# A minibinder against a Mesorhizobium DUF982 protein

A phenylalanine lay among the helices of the binding site, with leucine and methionine providing further nonpolar surface and arginine, lysine and glutamate supplying charge. The target was a DUF982 domain-containing protein from Mesorhizobium, and the starting design was a helical minibinder of 71 residues. All structures and binding effects described here were computed, and none was measured.

Target sequence: MKTDVSFDRPVSVALGPSKNVLVNVASANQAAEVLFTKWPNRRGPRHLEARKMVMAALEDLSQSAAARKAFVEAAEEADILVDAGDQ

Starting design: MSVEELLERLSDDEKEGFKVFRFLARLEGRYSDELARRFLRELRRRGASDEDEAHRKAVEIYQELVREEAQ

Predicted structure:
């Protein structure tokens, strides 16, 4: 699927069993891949919310800020957030 | 039964599971109505009581179906 929704600032997360793989997530498709296939074993309500928001953003091709925010909150919940590109 | 008829049998929470299946199958280039019907029958059989459970089961069922195709 070639459609995507870019984040206005990327989000960096630490993946892998020792949190040693830095991944820069710059779009809803990249966020979805990480959420569904690369996420650590720690999951909570923010992970569910992020999956829903990212899928909705890709369906509507809109709401990138809300999807990004939900992804950041899921990464905080899982203790893998490295840099939210905060201003 | 059609995808639409099978989908109507699902609760609103279970329909969230179908959204996950559809997303994953399209992402990997595997979507077909046949695969969708197999997914929907299995999700209905297992049931789910909330969206998070439906999402988890959707991933599990999708992965099992992909493995069966590799046979």
């Amino acid at each position: 699927m070639k459609t995507d929704v870019s984040f206005d600032r990327p989000v960096s997360v630490a993946l892998g069993p020792s949190k040693n793989v830095l991944v820069n997530v710059a779009s809803a498709n990249q966020a979805a891949e990480v959420l569904f296939t690369k996420w650590p074993n720690r999951r909570g309500p923010r992970h569910l919310e992020a999956r829903k928001m990212v899928m909705a953003a890709l369906e509507d091709l809109s709401q990138s800020a809300a999807a990004r925010k939900a992804f950041v909150e899921a990464a905080e919940e899982a203790d893998i957030l490295v840099d939210a590109g905060d201003q | 039964m059609s995808v639409e008829e099978l989908l109507e049998r699902l609760s609103d929470d279970e329909k969230e599971g179908f959204k996950v299946f559809r997303f994953l199958a399209r992402l990997e280039g595997r979507y077909s109505d046949e695969l969708a019907r197999r997914f929907l029958r299995e999700l209905r059989r297992r049931g789910a009581s909330d969206e998070d459970e439906a999402h988890r089961k959707a991933v599990e069922i999708y992965q099992e179906l992909v493995r069966e195709e590799a046979q």

In the starting model, binder helix 2 laid V20, F23 and L24 against target F36, while helix 4 brought E51, D52 and H55 to target L48, R51 and K52. At each step, a script made several replacements in the best design so far. Below, residues belong to the binder unless labelled as the target's.

## 1. F23Q + D52Y + H55N

F23 had packed against target A32, F36, M55 and L58. D52 and H55 both lay against target L48 and R51, with D52 forming a salt bridge to the arginine. Against the starting design, the variant was predicted to lose heavily on affinity. It could not be placed reliably, perhaps because a nonpolar ring and a charge pair had disappeared together.

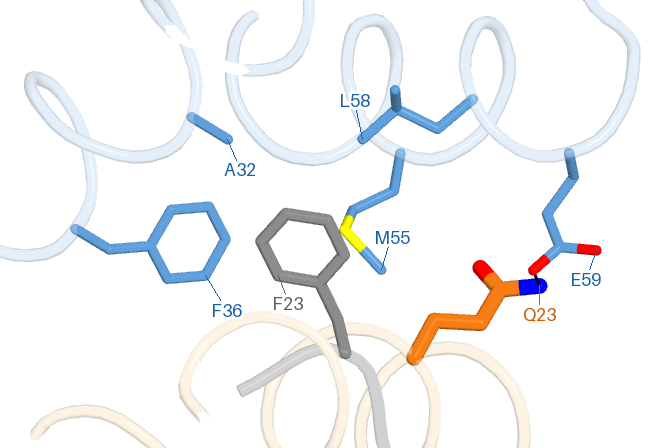
F23Q beside target A32, F36, M55 and L58, with the old side chain gray, the new one orange and target residues blue. The close-ups each come from a single predicted structure, whose polar contacts are dashed; some don't hold up in repeat predictions, and the text doesn't count them.

## 2. E34A + H55N + R67E

Neither E34 in helix 3 nor R67 in helix 4 had steadily touched the target, whereas H55 rested on target L48 and R51. Predicted affinity fell far below that of the starting design, and the binding geometry was uncertain. The smaller asparagine may have covered less surface than histidine, although the other replacements could have affected the fold.

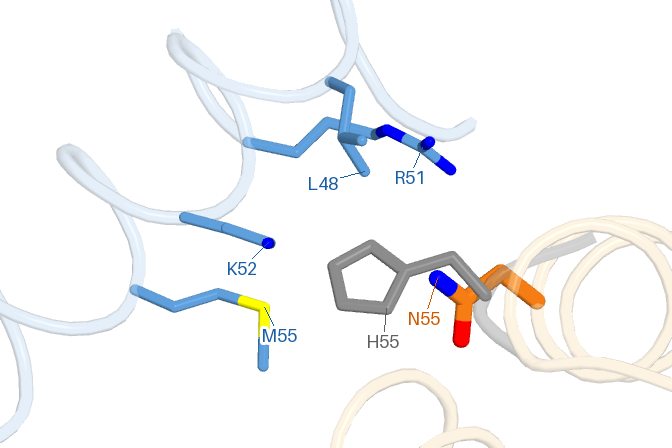
H55N near target L48, R51, K52 and M55.

## 3. E16Y + F23L + D52E

E16 had grazed target K52, F23 sat on the nonpolar patch, and D52 paired with target R51. The combination was a large loss for predicted binding, with no dependable pose. Leucine kept the hydrophobicity and glutamate the charge, so shape and reach may have mattered too, unless the new tyrosine was responsible.

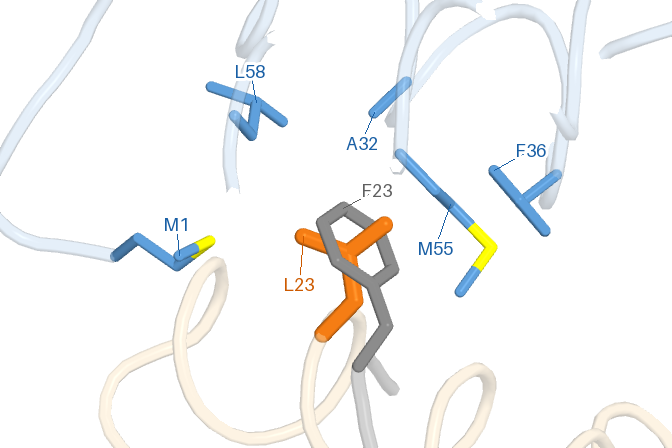
F23L near target A32, F36, M55 and L58.

## 4. V20K + E51D + H55N

V20 had packed on target F36 and M55, E51 formed a salt bridge with target K52, and H55 met target L48 and R51. The variant was expected to bind far more weakly than the starting design, and its position was unresolved. One plausible cost was placing lysine's charge against nonpolar side chains.

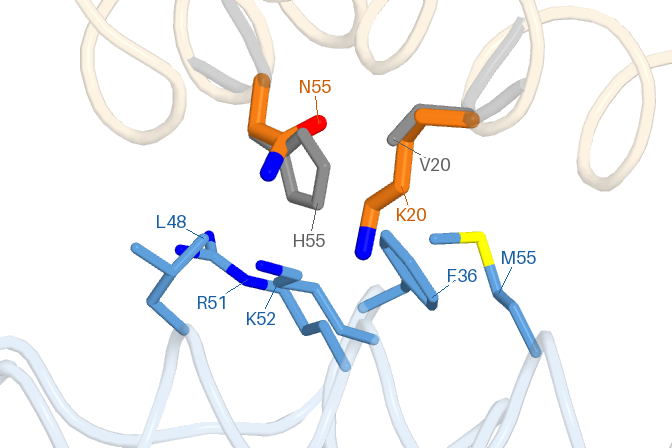
V20K and H55N near target F36, R51 and M55, overlaid on the earlier design's pose.

## 5. K19Q + L24V + E51D

K19 had brushed target M55, L24 leaned on target F36, and E51 paired with target K52. Computed affinity dropped sharply from the starting level, and no trustworthy complex emerged. Valine and aspartate were shorter than their predecessors and less favorable in helices, which may have weakened both contacts and fold.

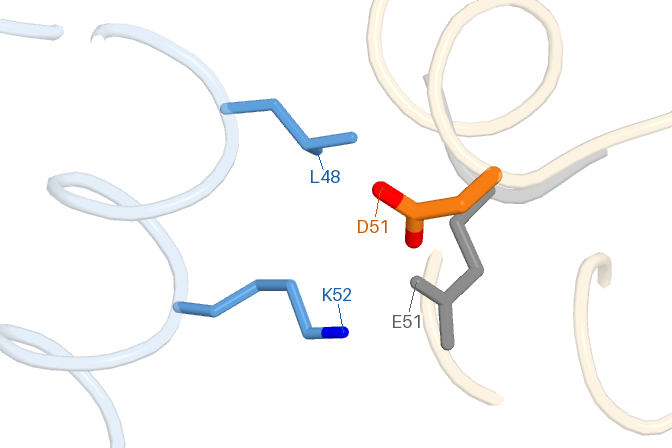
E51D near target L48 and K52, superimposed on the earlier design's pose.

## 6. E16S + E28N + R56E

E16 had only skimmed target K52, and neither E28 in helix 2 nor R56 in helix 4 had a steady partner on the target. Together, these replacements were a large gain for predicted binding and were carried forward.

None of the new side chains held a steady target contact, but the interface shifted. F23 gained packing on target N29 and E33, and L27 on target E33. Packing was lost between V20 and target M55, L24 and target F36, and H55 and target L48. The replacements presumably acted indirectly, and the contacts did not reveal how.

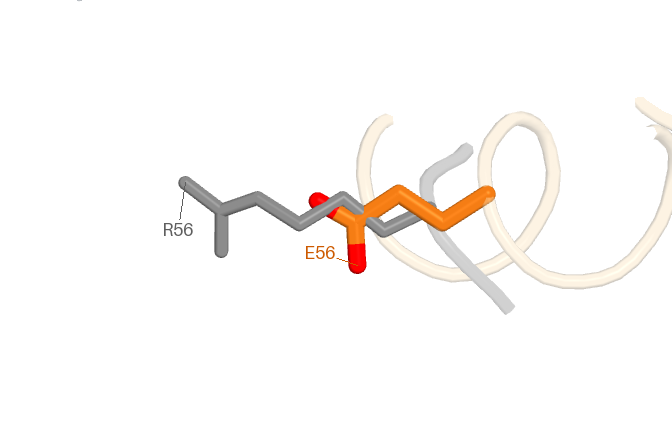
R56E, with no target residue close enough to be drawn.

## 7. R22Q + L24E + H55M

In the design from step 6, R22 formed a salt bridge with target E59, L24 lightly touched target F36 and T37, and H55 hydrogen-bonded to target R51. Against that design, the variant lost badly on predicted affinity and had no well-defined pose. Glutamine lacked the charge for the bridge, and methionine was a poor hydrogen-bond partner, so either could have contributed.

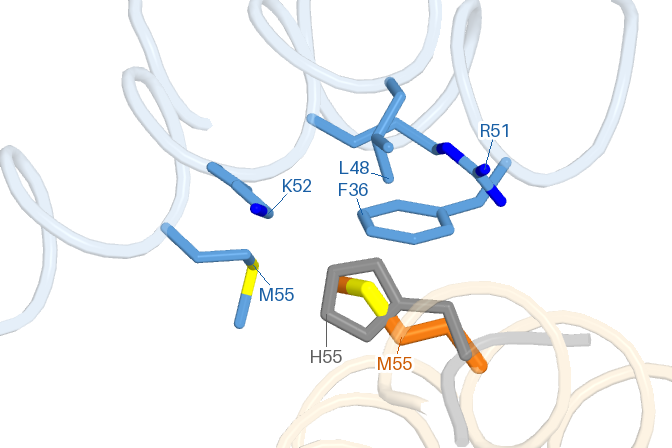
H55M near target F36, L48 and R51.

## 8. K19H + E51P + H55R

K19 had skirted target M55 and E59, E51 packed on target K52, and H55 held its hydrogen bond to target R51. Modelled affinity was greatly diminished relative to the best design so far, and the pose was unreliable. Proline may have disturbed helix 4, while the new arginine risked repulsion from target R51 and K52.

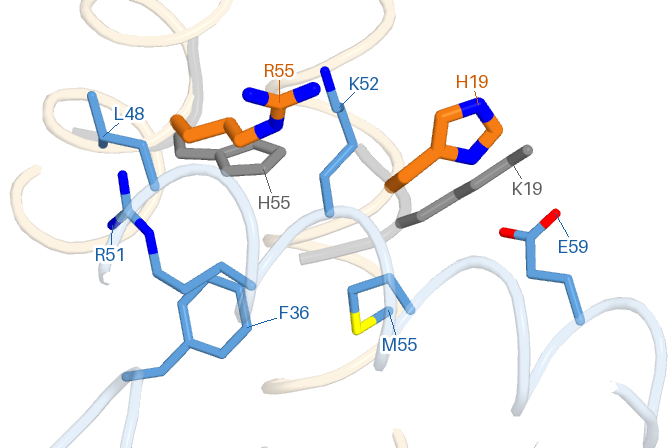
H55R and K19H near target R51, K52, M55 and E59.

## 9. F23G + L24T + L27Y

F23 had spanned target N29, A32, E33, F36 and L58. L24 just reached target F36 and T37, and L27 rested on target E33. The replacements amounted to a severe loss for computed binding, leaving the placement in doubt. Glycine removed the ring altogether and probably loosened helix 2.

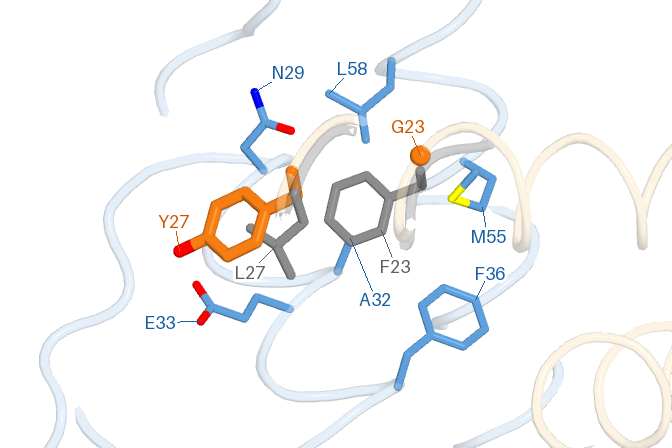
F23G and L27Y near target N29, E33, F36 and L58, laid onto the earlier design's pose.

## 10. V20M + F23Y + D52H

V20 had contacted target F36, F23 lay across the neighboring patch, and D52 met target L48 and R51. This variant fell far behind the best design so far in predicted affinity, with no credible docking geometry. Histidine gave up the negative charge facing the arginine, and tyrosine's hydroxyl may have been awkward to bury.

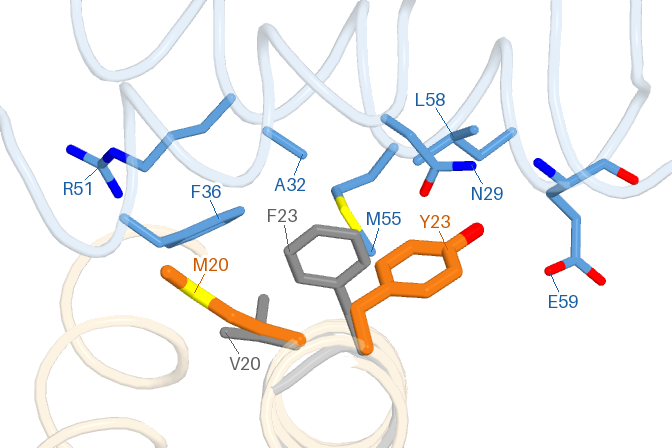
F23Y and V20M near target A32, F36, M55 and L58, overlaid on the earlier design's pose.

## 11. S11T + S16E + L27R

S11, in a loop, and S16 had no steady target contacts, while L27 packed on target E33. Predicted affinity improved over the best design so far, and all three replacements were kept.

R27 still packed on target E33, but added a salt bridge to it and a hydrogen bond to target N29. V20 regained target M55, and H55 packed on target F36. T11 and the restored E16 made no steady contact. Arginine, with a nonpolar stem and a charged tip, offered the most direct explanation, although it was never tested alone.

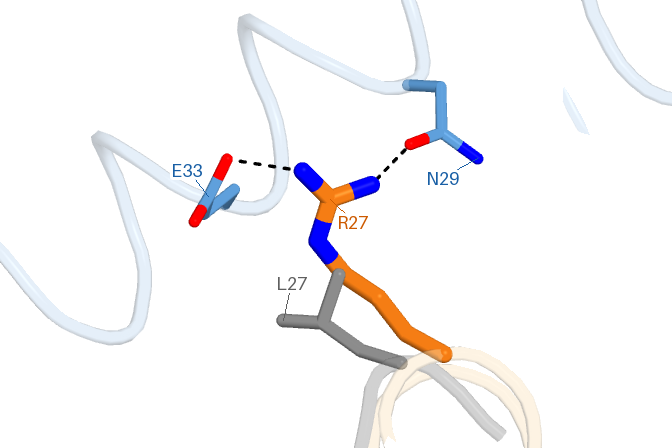
L27R beside target N29 and E33.

## 12. R22K + F23G + R27L

R22 had paired with target E59, F23 packed on target N29, A32, E33 and L58, and R27 engaged target N29 and E33. Compared with the design from step 11, this was a major loss for predicted binding, and no pose was convincing. Removing both the ring and the arginine's polar tip probably left helix 2 with little grip.

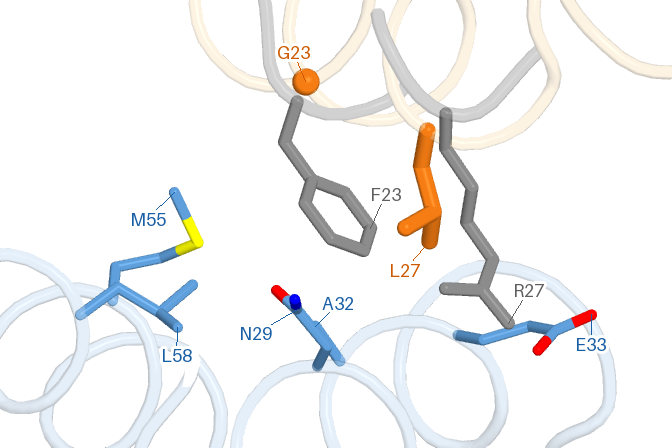
F23G and R27L near target N29, A32, E33 and L58.

## 13. R22K + R27Q + E51K

R22 and R27 had formed salt bridges with target E59 and E33, respectively, and E51 lay against target K52. Against the best design so far, the variant was computed to lose heavily on affinity.

K22 made no steady contact despite keeping the positive charge, Q27 only grazed target N29, and K51 scarcely reached target K52. Losing both bridges while setting lysine beside lysine probably accounted for the decline.

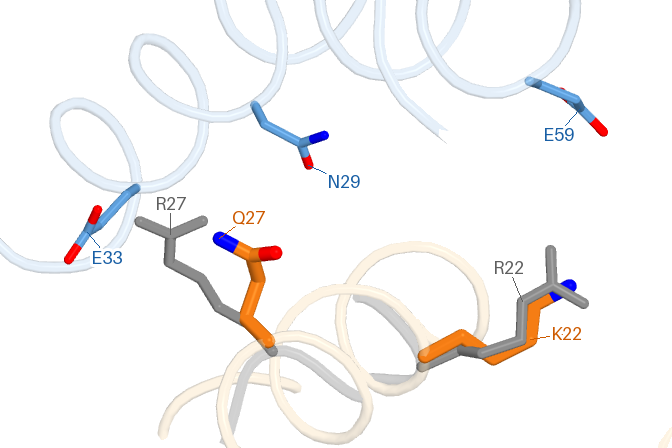
R27Q and R22K near target N29, E33 and E59.

## 14. K19W + R27S + H55L

K19 had brushed target M55 and E59, and R27 bonded to target N29 and E33. H55 packed on target F36 and R51 and hydrogen-bonded to the latter. Expected affinity sank well below that of the best design so far, and the complex could not be modelled with confidence. Leucine could not reproduce histidine's hydrogen bond, though the bulky tryptophan or the short serine may have shared the cost.

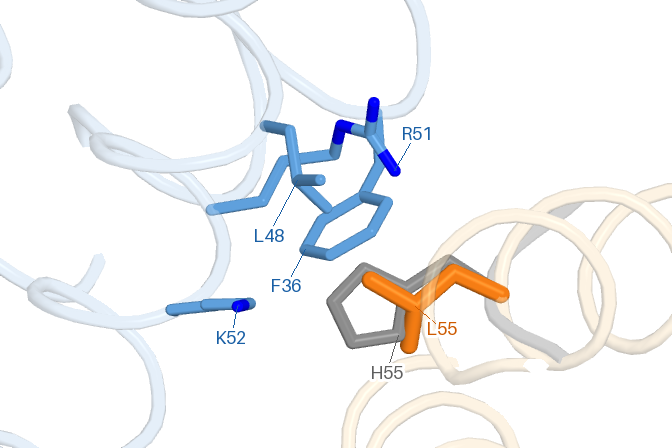
H55L near target F36, L48 and R51, superimposed on the earlier design's pose.

## 15. F23N + R27Q + E51Q

F23 had covered target N29, A32, E33 and L58, R27 reached target N29 and E33, and E51 rested on target K52. The three amides brought a large loss in predicted binding and an unsettled pose. They probably offered too little nonpolar surface at position 23, and none could form a salt bridge.

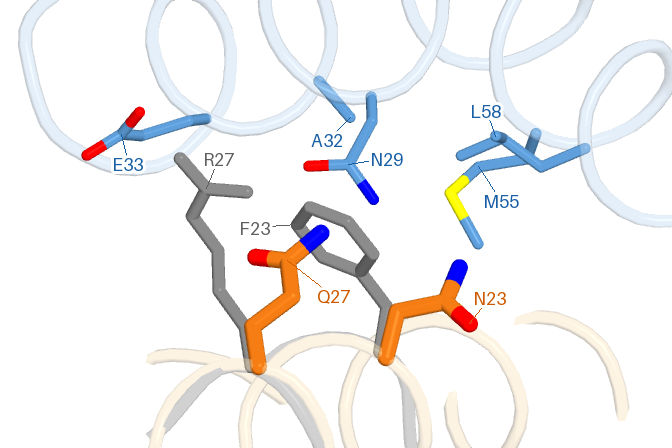
F23N and R27Q near target N29, E33 and L58, laid onto the earlier design's pose.

## 16. K19P + F23Y + D52Q

K19 had marginal contact with target M55 and E59, F23 occupied the patch around target A32 and L58, and D52 paired with target R51. The variant trailed the best design so far by a wide margin in computed affinity and lacked a reliable pose. A proline in helix 2 and the missing charge at position 52 were both plausible causes, obscuring tyrosine's own effect.

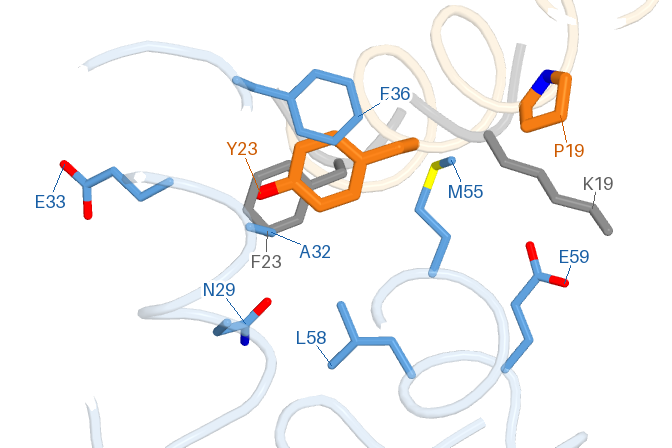
F23Y and K19P near target A32, M55, L58 and E59.

## 17. R27F + E51F + D52E

R27 had bonded to target N29 and E33, E51 packed on target K52, and D52 touched target L48 while pairing with target R51. Predicted affinity was much reduced from the best design so far.

F27 packed on target E33, F51 on target L48 and K52, and E52 on target L48, but the polar bonds of positions 27 and 52 were gone. V20 also lost target M55, and H55 lost its hydrogen bond to target R51. The added rings apparently did not compensate, and glutamate's extra length seemed to misplace the charge.

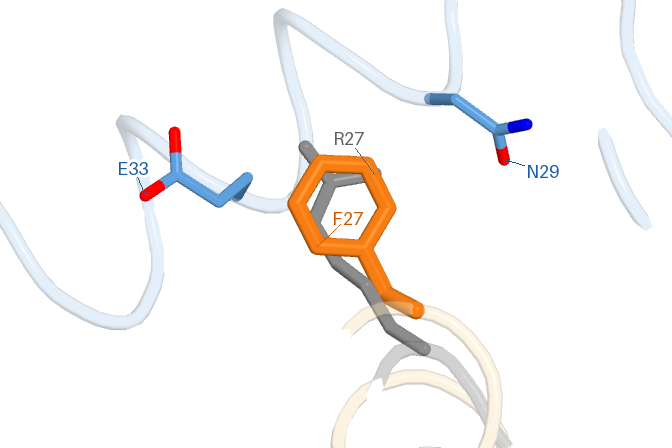
R27F beside target N29 and E33.

## 18. F23Y + L24P + D52Q

F23 had lain against target N29, A32, E33 and L58, L24 grazed target T37, and D52 met target L48 and R51. The set was a steep loss for modelled binding, with no secure placement. Proline probably distorted helix 2 right beside the ring, and glutamine again removed the charge facing the arginine.

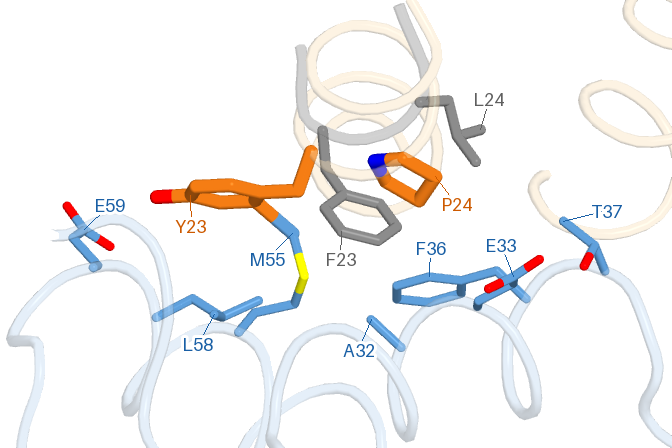
F23Y and L24P near target E33, F36, T37 and L58.

## 19. F23W + R27S + E51V

F23 had packed on target N29, A32, E33 and L58, R27 bonded to target N29 and E33, and E51 leaned on target K52. Against the best design so far, the variant roughly tied on predicted affinity and was not carried forward.

W23 hydrogen-bonded to target N29 and packed on target A32, E33, F36 and M55. S27 only brushed target N29, while V51 packed on target L48 and K52. The larger ring, with its hydrogen-bond donor, may have offset the loss of arginine, possibly helped by valine.

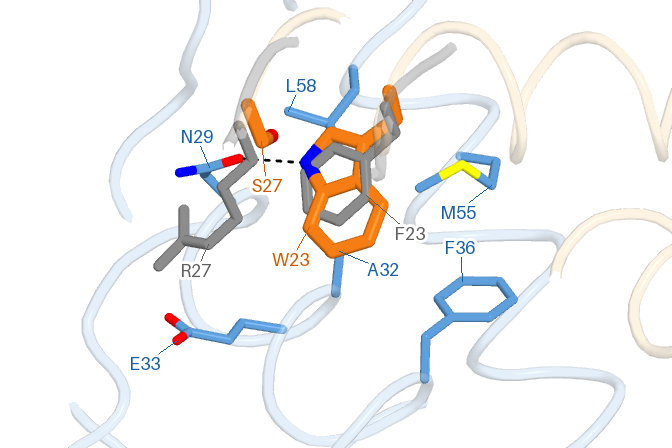
F23W and R27S near target N29, E33, F36 and M55.

## The final design and what the target wants

The best design overall came from step 11 and differed from the start by S11T + L27R + E28N + R56E. It had a confidently modelled interface and was predicted to bind far better than the starting design.

Final design: MSVEELLERLTDDEKEGFKVFRFLARRNGRYSDELARRFLRELRRRGASDEDEAHEKAVEIYQELVREEAQ

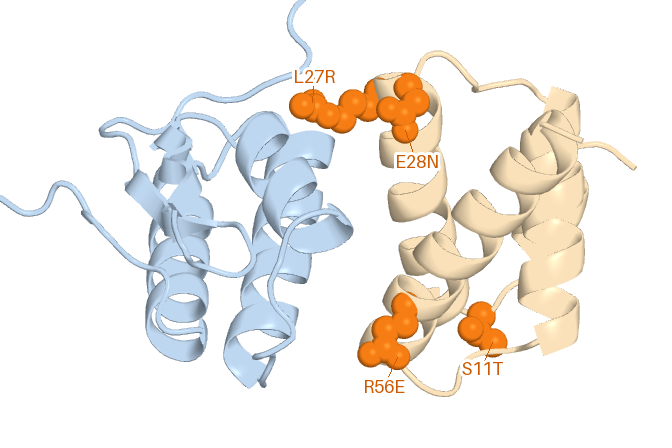
The final complex, with the target pale blue, the binder pale orange and side chains differing from the start shown as orange spheres.

Because replacements always came in groups, preferences at single positions remained inferences. The predictions favored a large aromatic side chain at position 23, either phenylalanine or, in one combination, tryptophan. Small nonpolar V20 covered target F36 and M55, with V59 also packing on target F36.

Around this core, they favored matched polar partners: R22 for target E59, R27 for target N29 and E33, and D52 and H55 for target R51. R27 appeared dispensable when W23 and V51 were present. Position 51 packed against target K52 and accommodated glutamate or, in that same combination, valine. N28 and E56 arrived with the largest predicted gain despite making no steady target contact.

The predictions weighed against small, aliphatic or hydroxyl-bearing residues at position 23, any tested replacement of R22, D52 or H55, prolines in the binding helices, and added positive charge facing target R51 and K52.